Q: What is the target, and where does the binder sit on it?

A: The target is phosphoribosyl-ATP diphosphatase, an enzyme of histidine biosynthesis. A 64-residue minibinder is modelled against a helical stretch of it and the adjoining loop. The structures and the effect of every substitution are computed, not measured.

Q: Here is the target sequence: MKSLLADVAGFHQVCDLPVLAKPQFVPERAALRSALLAEECQETVDALARGDMEKIADGLADVIYVAIGTALEFGIPLERVWAEVHRSNMAKVDPVTGKVVKRSDGKVLKPEGWTPPDVLGALAVED

And here is the starting binder: SPYDDPETLGQFLRAYLAIVRDEPERFARAGVRILEYLRARVSDPGLRARISATIAEIEAIARR

Predicted starting complex, target first:
């Protein structure tokens, strides 16, 4: 995660694109980043529908690149947010079986004490 | 939602229109879909009307 963030931040710097230190909603950038993300996601979905492995790989890298760029432009501490999402996902593992347990209808069962990702806490940088 | 603020919504809509005007073949169809999603999340009728007007403008650009 950290090396990908540094790569994209370096690219933003040479392009004079924003890199914010603290979370902030920027409506004009939301318009652009929405357009870019929608495009890359659609191209990847199309490649998946065709079974085009080269375009799938390129599309996935582009989606990740644009997603990281979006986090940088909005001052999102993506490494912290990722850690909370990953923790919450891995916390679904049942400690007895070592696996995620599913109900008969496919719904994921969460062990007692499971908590959702604390995204707001991750966005709260410093007091 | 920050889009319930008229100034915030206006900044977004104007910026998106500029993107579509610059590259209509690339962004017009996606713009309509994004704005339809946004409109469904905004309850104020005046703000919804502004979004609807922007969708119509994008569609007109795409027909050129």
């Amino acid at each position: 995660m950290k090396s990908l963030l540094a790569d994209v931040a370096g690219f933003h710097q040479v392009c004079d694109l924003p890199v914010l230190a603290k979370p902030q909603f920027v409506p004009e950038r939301a318009a652009l980043r929405s357009a870019l993300l929608a495009e890359e996601c659609q191209e990847t979905v199309d490649a998946l529908a065709r079974g085009d492995m080269e375009k799938i790989a390129d599309g996935l890298a582009d989606v990740i690149y644009v997603a990281i760029g979006t986090a940088l432009e909005f001052g999102i501490p993506l490494e912290r947010v990722w850690a909370e999402v990953h923790r919450s996902n891995m916390a679904k593992v049942d400690p007895v079986t070592g696996k995620v347990v599913k109900r008969s209808d496919g719904k994921v069962l969460k062990p007692e004490g499971w908590t959702p990702p604390d995204v707001l806490g991750a966005l709260a940088v410093e007091d | 939602s920050p889009y319930d603020d008229p100034e915030t919504l206006g900044q977004f809509l104007r910026a998106y229109l500029a993107i579509v005007r610059d590259e209509p073949e690339r962004f017009a169809r996606a713009g309509v879909r994004i704005l339809e999603y946004l409109r469904a999340r905004v309850s104020d009728p005046g703000l919804r009307a502004r979004i609807s007007a922007t969708i119509a403008e994008i569609e007109a650009i795409a027909r050129r």

How do they meet?

A: The binder's opening loop rests on target F25. Its first helix runs across target F25, P27, E28, A30, A31, L32 and A35, and its second helix reaches target S34, A35 and E39. Each trial alters the best binder so far, the working design, and is compared with it.

Q: What happens with F to Y at position 12 of the binder?

A: It is predicted to be harmless, but no real gain, so the working design keeps F12. In the first helix, either ring lies against target A30 and A31. Tyrosine adds a hydrogen bond to target S34, with no evident benefit.

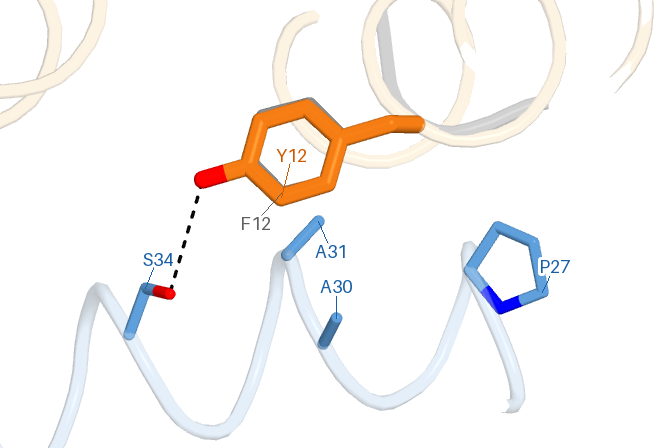
F to Y at position 12, with the old side chain in gray, the new one in orange and target P27, A30, A31 and S34 in blue. Throughout, dashed lines are the polar contacts of just the one model drawn; the text follows the consensus of the predictions, so the two can differ.

Q: And F to M at position 12?

A: The modelled interface deteriorates, and F12 stays. Where the ring sits against target A30 and A31, the methionine variant has no reliable placement. A flexible chain may cover those small side chains less well than a flat ring.

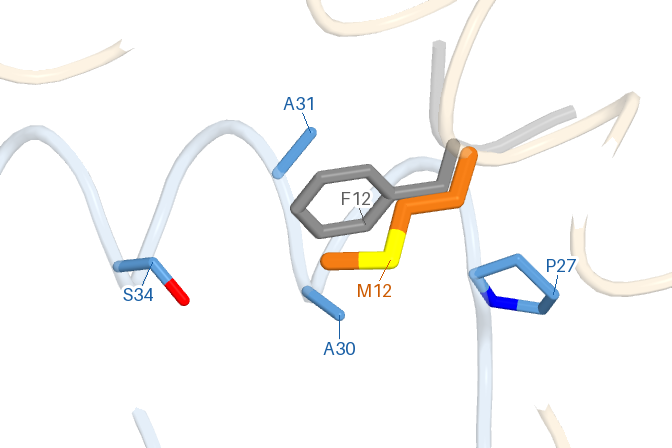
F to M at position 12, near target P27, A30, A31 and S34.

Q: What about Y to W at position 16?

A: This substitution is predicted to be helpful, and W16 enters the working design. Like tyrosine, it reaches from the first helix to target A31 and A35, and binder F12 now also touches target P27. Alanines leave room for a broad ring, so tryptophan plausibly covers this patch more fully.

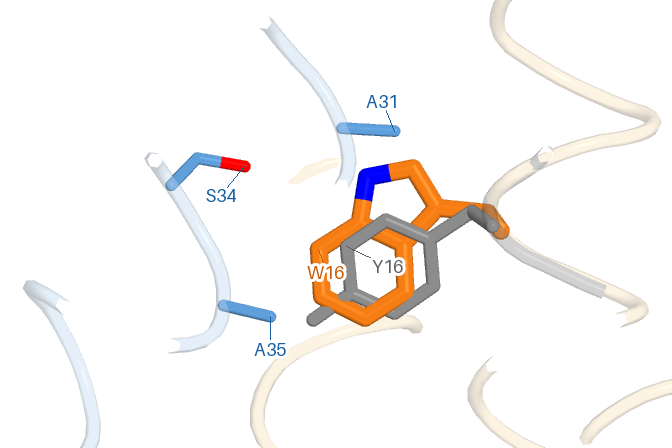
Y to W at position 16, beside target A31, S34 and A35.

Q: How does T to G at position 8 fare?

A: It is computed to be strongly unfavorable and is dropped. T8, in the first helix, nestles against target F25 and P27, whereas the glycine variant cannot be placed with confidence. Glycine removes the side chain and tends to loosen helices, and either effect could contribute.

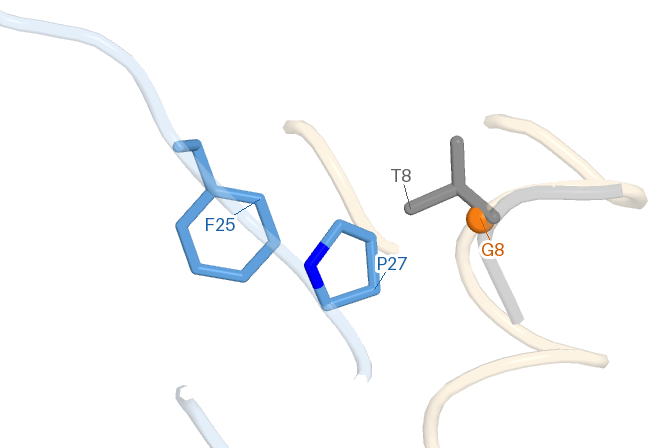
T to G at position 8, with target F25 and P27.

Q: What does I to V at position 34 do?

A: Predicted affinity decreases, so isoleucine remains. Binder I34, in the second helix, leans on target S34, while valine makes no consistent contact with the target. Being one carbon smaller, it probably falls short.

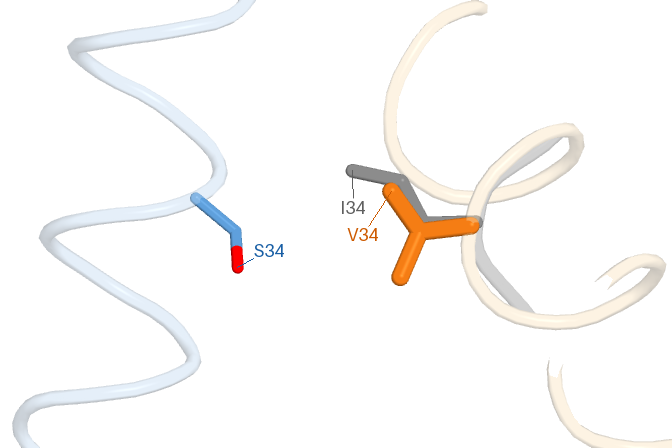
I to V at binder position 34, opposite target S34.

Q: And W to V at position 16?

A: The modelled interface deteriorates sharply, and W16 is kept. The ring over target A31 and A35 is gone, and the binder's placement becomes uncertain. Valine offers much less surface and suits helices less well, which fits the idea that this patch needs a broad side chain.

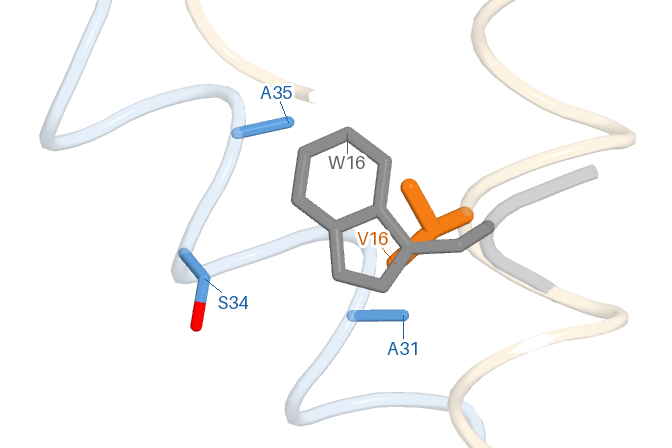
W to V at position 16, shown with target A31, S34 and A35.

Q: What comes of F to Y at position 12 now that W16 is present?

A: This time it is computed to be favorable, and Y12 is carried forward. Both rings touch target P27, A30 and A31, and no hydrogen bond to target S34 appears, so the contacts do not explain the gain. Only W16 distinguishes this from the first trial, suggesting that these positions, a helical turn apart, influence each other.

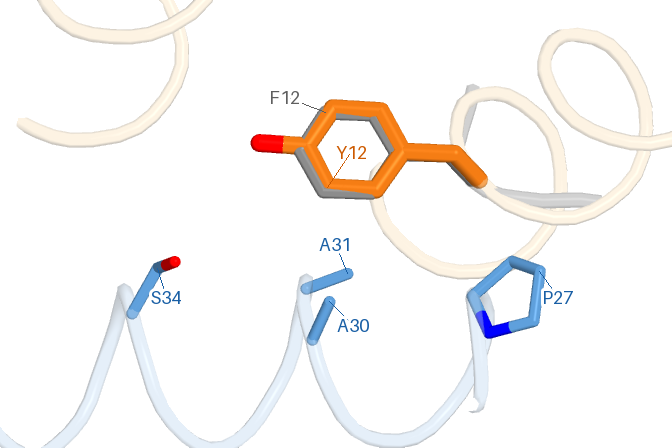
F to Y at position 12, alongside target P27, A30, A31 and S34.

Q: How about A to Y at position 15?

A: It is predicted to be very harmful, so alanine stays. A15 sits in the first helix against target E28, and with tyrosine no dependable arrangement emerges. A gap that suits a methyl group may be too narrow for a ring.

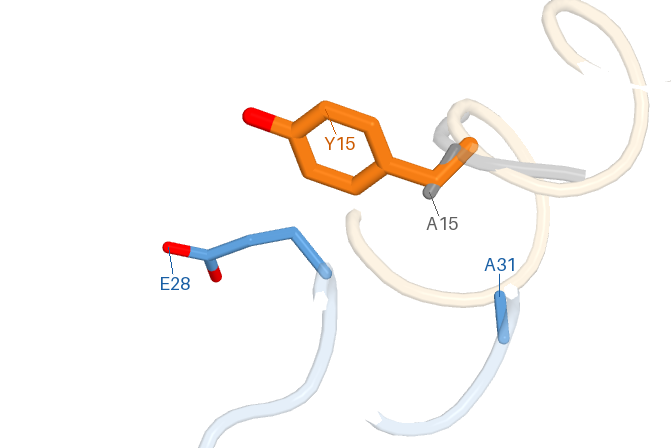
A to Y at position 15, near target E28 and A31.

Q: What is the effect of P to I at position 2?

A: Predicted affinity decreases, and the working design retains P2. Either residue touches target F25 from the opening loop, so the contacts offer no explanation. Proline's rigidity may help hold that loop in shape.

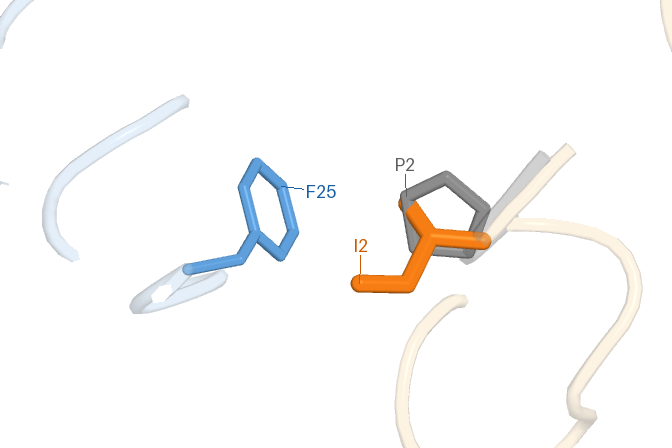
P to I at position 2, next to target F25.

Q: And Y to V at position 12?

A: That is computed to be unfavorable, leaving Y12 in place. Tyrosine spans target P27, A30 and A31, while valine touches target F25 and P27 and gives up the alanines. Binder Q11 also loses contact with target E28, which suggests that the first helix settles differently without the ring.

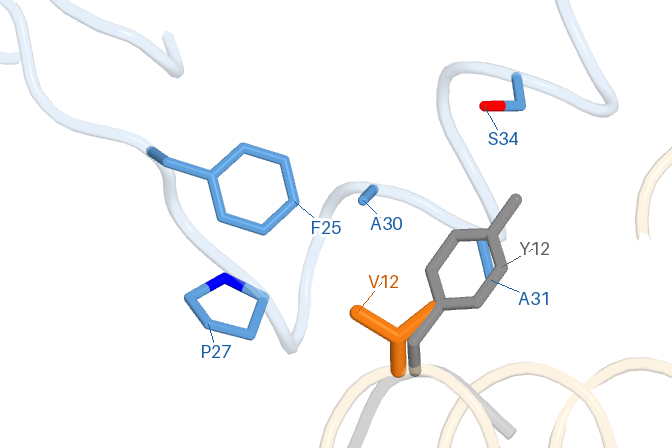
Y to V at position 12, among target F25, P27, A30, A31 and S34.

Q: What about Y to M at position 12?

A: The modelled interface deteriorates greatly, so the substitution is discarded. Tyrosine's fit against target P27, A30 and A31 gives way to an uncertain placement. Methionine loses to both phenylalanine and tyrosine here, so hydrophobic character alone seems insufficient.

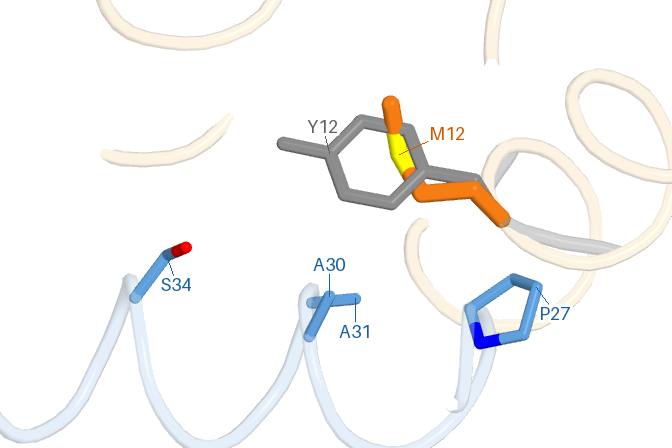
Y to M at position 12, with target P27, A30, A31 and S34.

Q: How does R to Y at position 26 turn out?

A: Predicted affinity decreases steeply, and R26 remains. From the second helix, arginine lies against target E39 and forms a salt bridge with it, while the tyrosine variant has no well-defined position on the target. A neutral ring cannot replace that charge pairing, a likely reason for the loss.

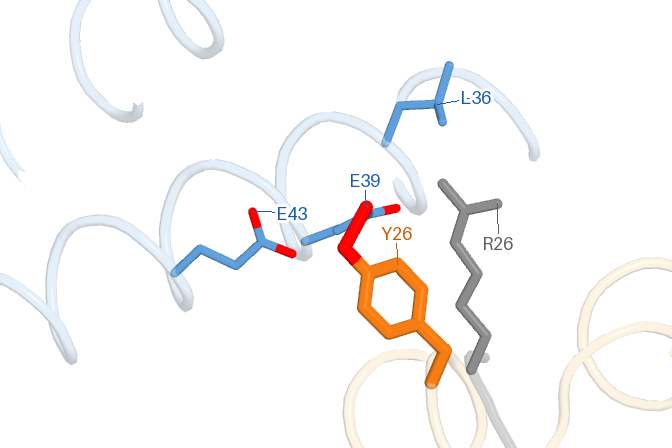
R to Y at position 26, near target L36, E39 and E43.

Q: What happens with T to W at position 8?

A: It is predicted to be very harmful, and T8 is retained. Tryptophan still touches target F25 and P27, as threonine does, so the contacts do not account for the drop. Taken with glycine, this suggests a spot that needs a side chain but has little room for bulk.

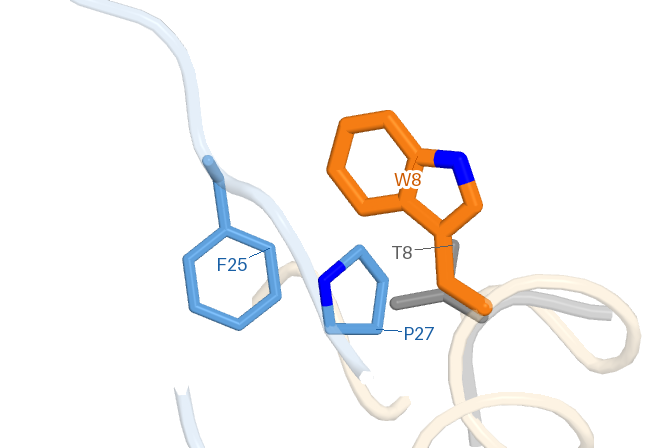
T to W at position 8, beside target F25 and P27.

Q: And R to K at position 26?

A: The substitution is computed to be unfavorable, so arginine stays. Lysine preserves the contact and salt bridge with target E39. Elsewhere, binder I19 picks up target A35, while binder I34 loses target S34. Perhaps the shorter side chain makes the binder shift to reach its partner, so geometry would matter as well as charge.

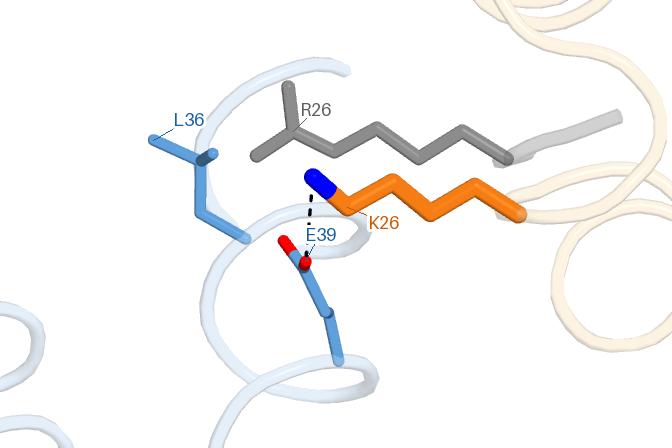
R to K at position 26, with target L36 and E39.

Q: What does Y to W at position 12 do?

A: Predicted affinity decreases by a wide margin, and Y12 is kept. Tyrosine lies over target P27, A30 and A31, but the tryptophan variant cannot be positioned reliably. The double ring that suits position 16 may be too large here.

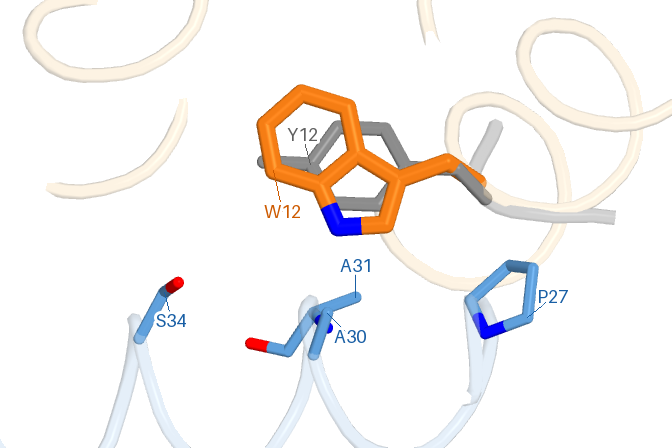
Y to W at position 12, shown with target P27, A30, A31 and S34.

Q: How about Q to R at position 11?

A: The modelled interface improves, and R11 joins the working design. In the first helix, arginine keeps glutamine's contacts with target P27 and E28 and adds a salt bridge to that glutamate. Gaining a charge pair without giving up packing probably explains the benefit.

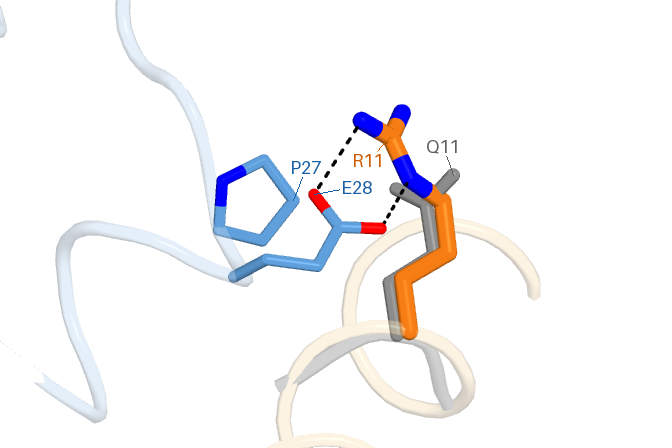
Q to R at position 11, next to target P27 and E28.

Q: What is the outcome of A to L at position 15?

A: It is computed to be highly unfavorable, so A15 remains. Alanine tucks against target E28, whereas leucine leaves the binder's placement in doubt. As with tyrosine, crowding is a plausible cause, here from a greasy branched chain beside a charged residue.

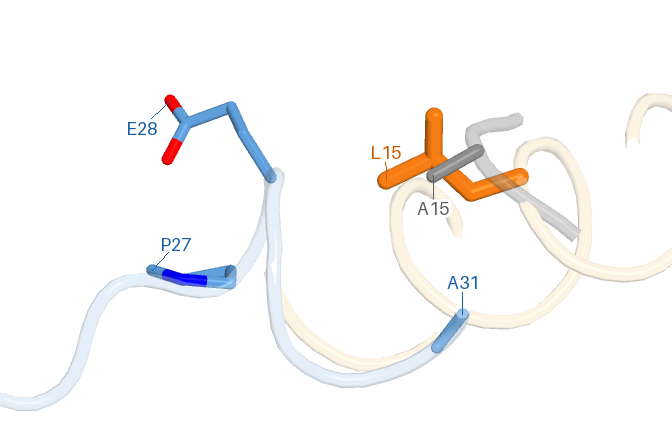
A to L at position 15, near target P27, E28 and A31.

Q: And A to R at position 15?

A: This is predicted to be severely harmful, and the working design is unchanged. Alanine's neighbor, target E28, could in principle pair with arginine, yet no trustworthy arrangement results. Aromatic, aliphatic and charged replacements all lose heavily, which points to size as the limit.

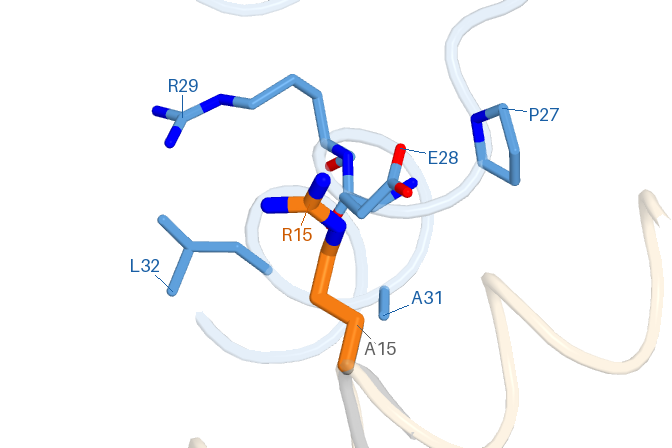
A to R at position 15, with the variant laid onto the earlier design's pose beside target P27, E28, R29, A31 and L32.

Q: Which design comes out best overall?

A: The one combining Y to W at position 16, F to Y at position 12 and Q to R at position 11. Its interface is confidently predicted and is computed to be far more favorable than the starting one.

Its sequence is: SPYDDPETLGRYLRAWLAIVRDEPERFARAGVRILEYLRARVSDPGLRARISATIAEIEAIARR

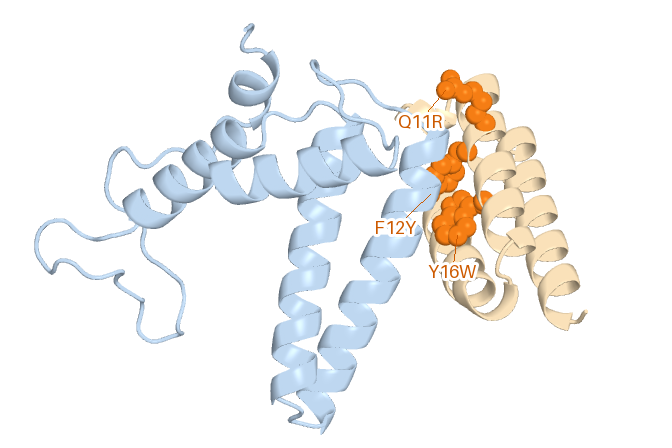
The whole final complex, with the target in pale blue, the binder in pale orange and the side chains that differ from the start as orange spheres.

Q: So what does this target want from a binder?

A: The predictions favor aromatic rings, sized to their positions, over the target's small nonpolar residues. Binder W16 covers target A31 and A35, where valine is a poor substitute. Position 12 prefers a single ring over target P27, A30 and A31, with tyrosine ahead once W16 is present, and methionine, valine and tryptophan all behind.

On either side of that patch, they favor arginines facing glutamates: binder R11 with target E28, and binder R26 with target E39. At position 26, even lysine falls short, and tyrosine costs much more.

They also favor keeping binder A15 small, T8 compact but not reduced to glycine, P2 against target F25, and I34 long enough to reach target S34. Binder Y3, I19 and F27 add packing, though no trial tests them. The main things to avoid are bulk at positions 8 and 15, losing the rings at 12 and 16, and removing the positive charge at 26.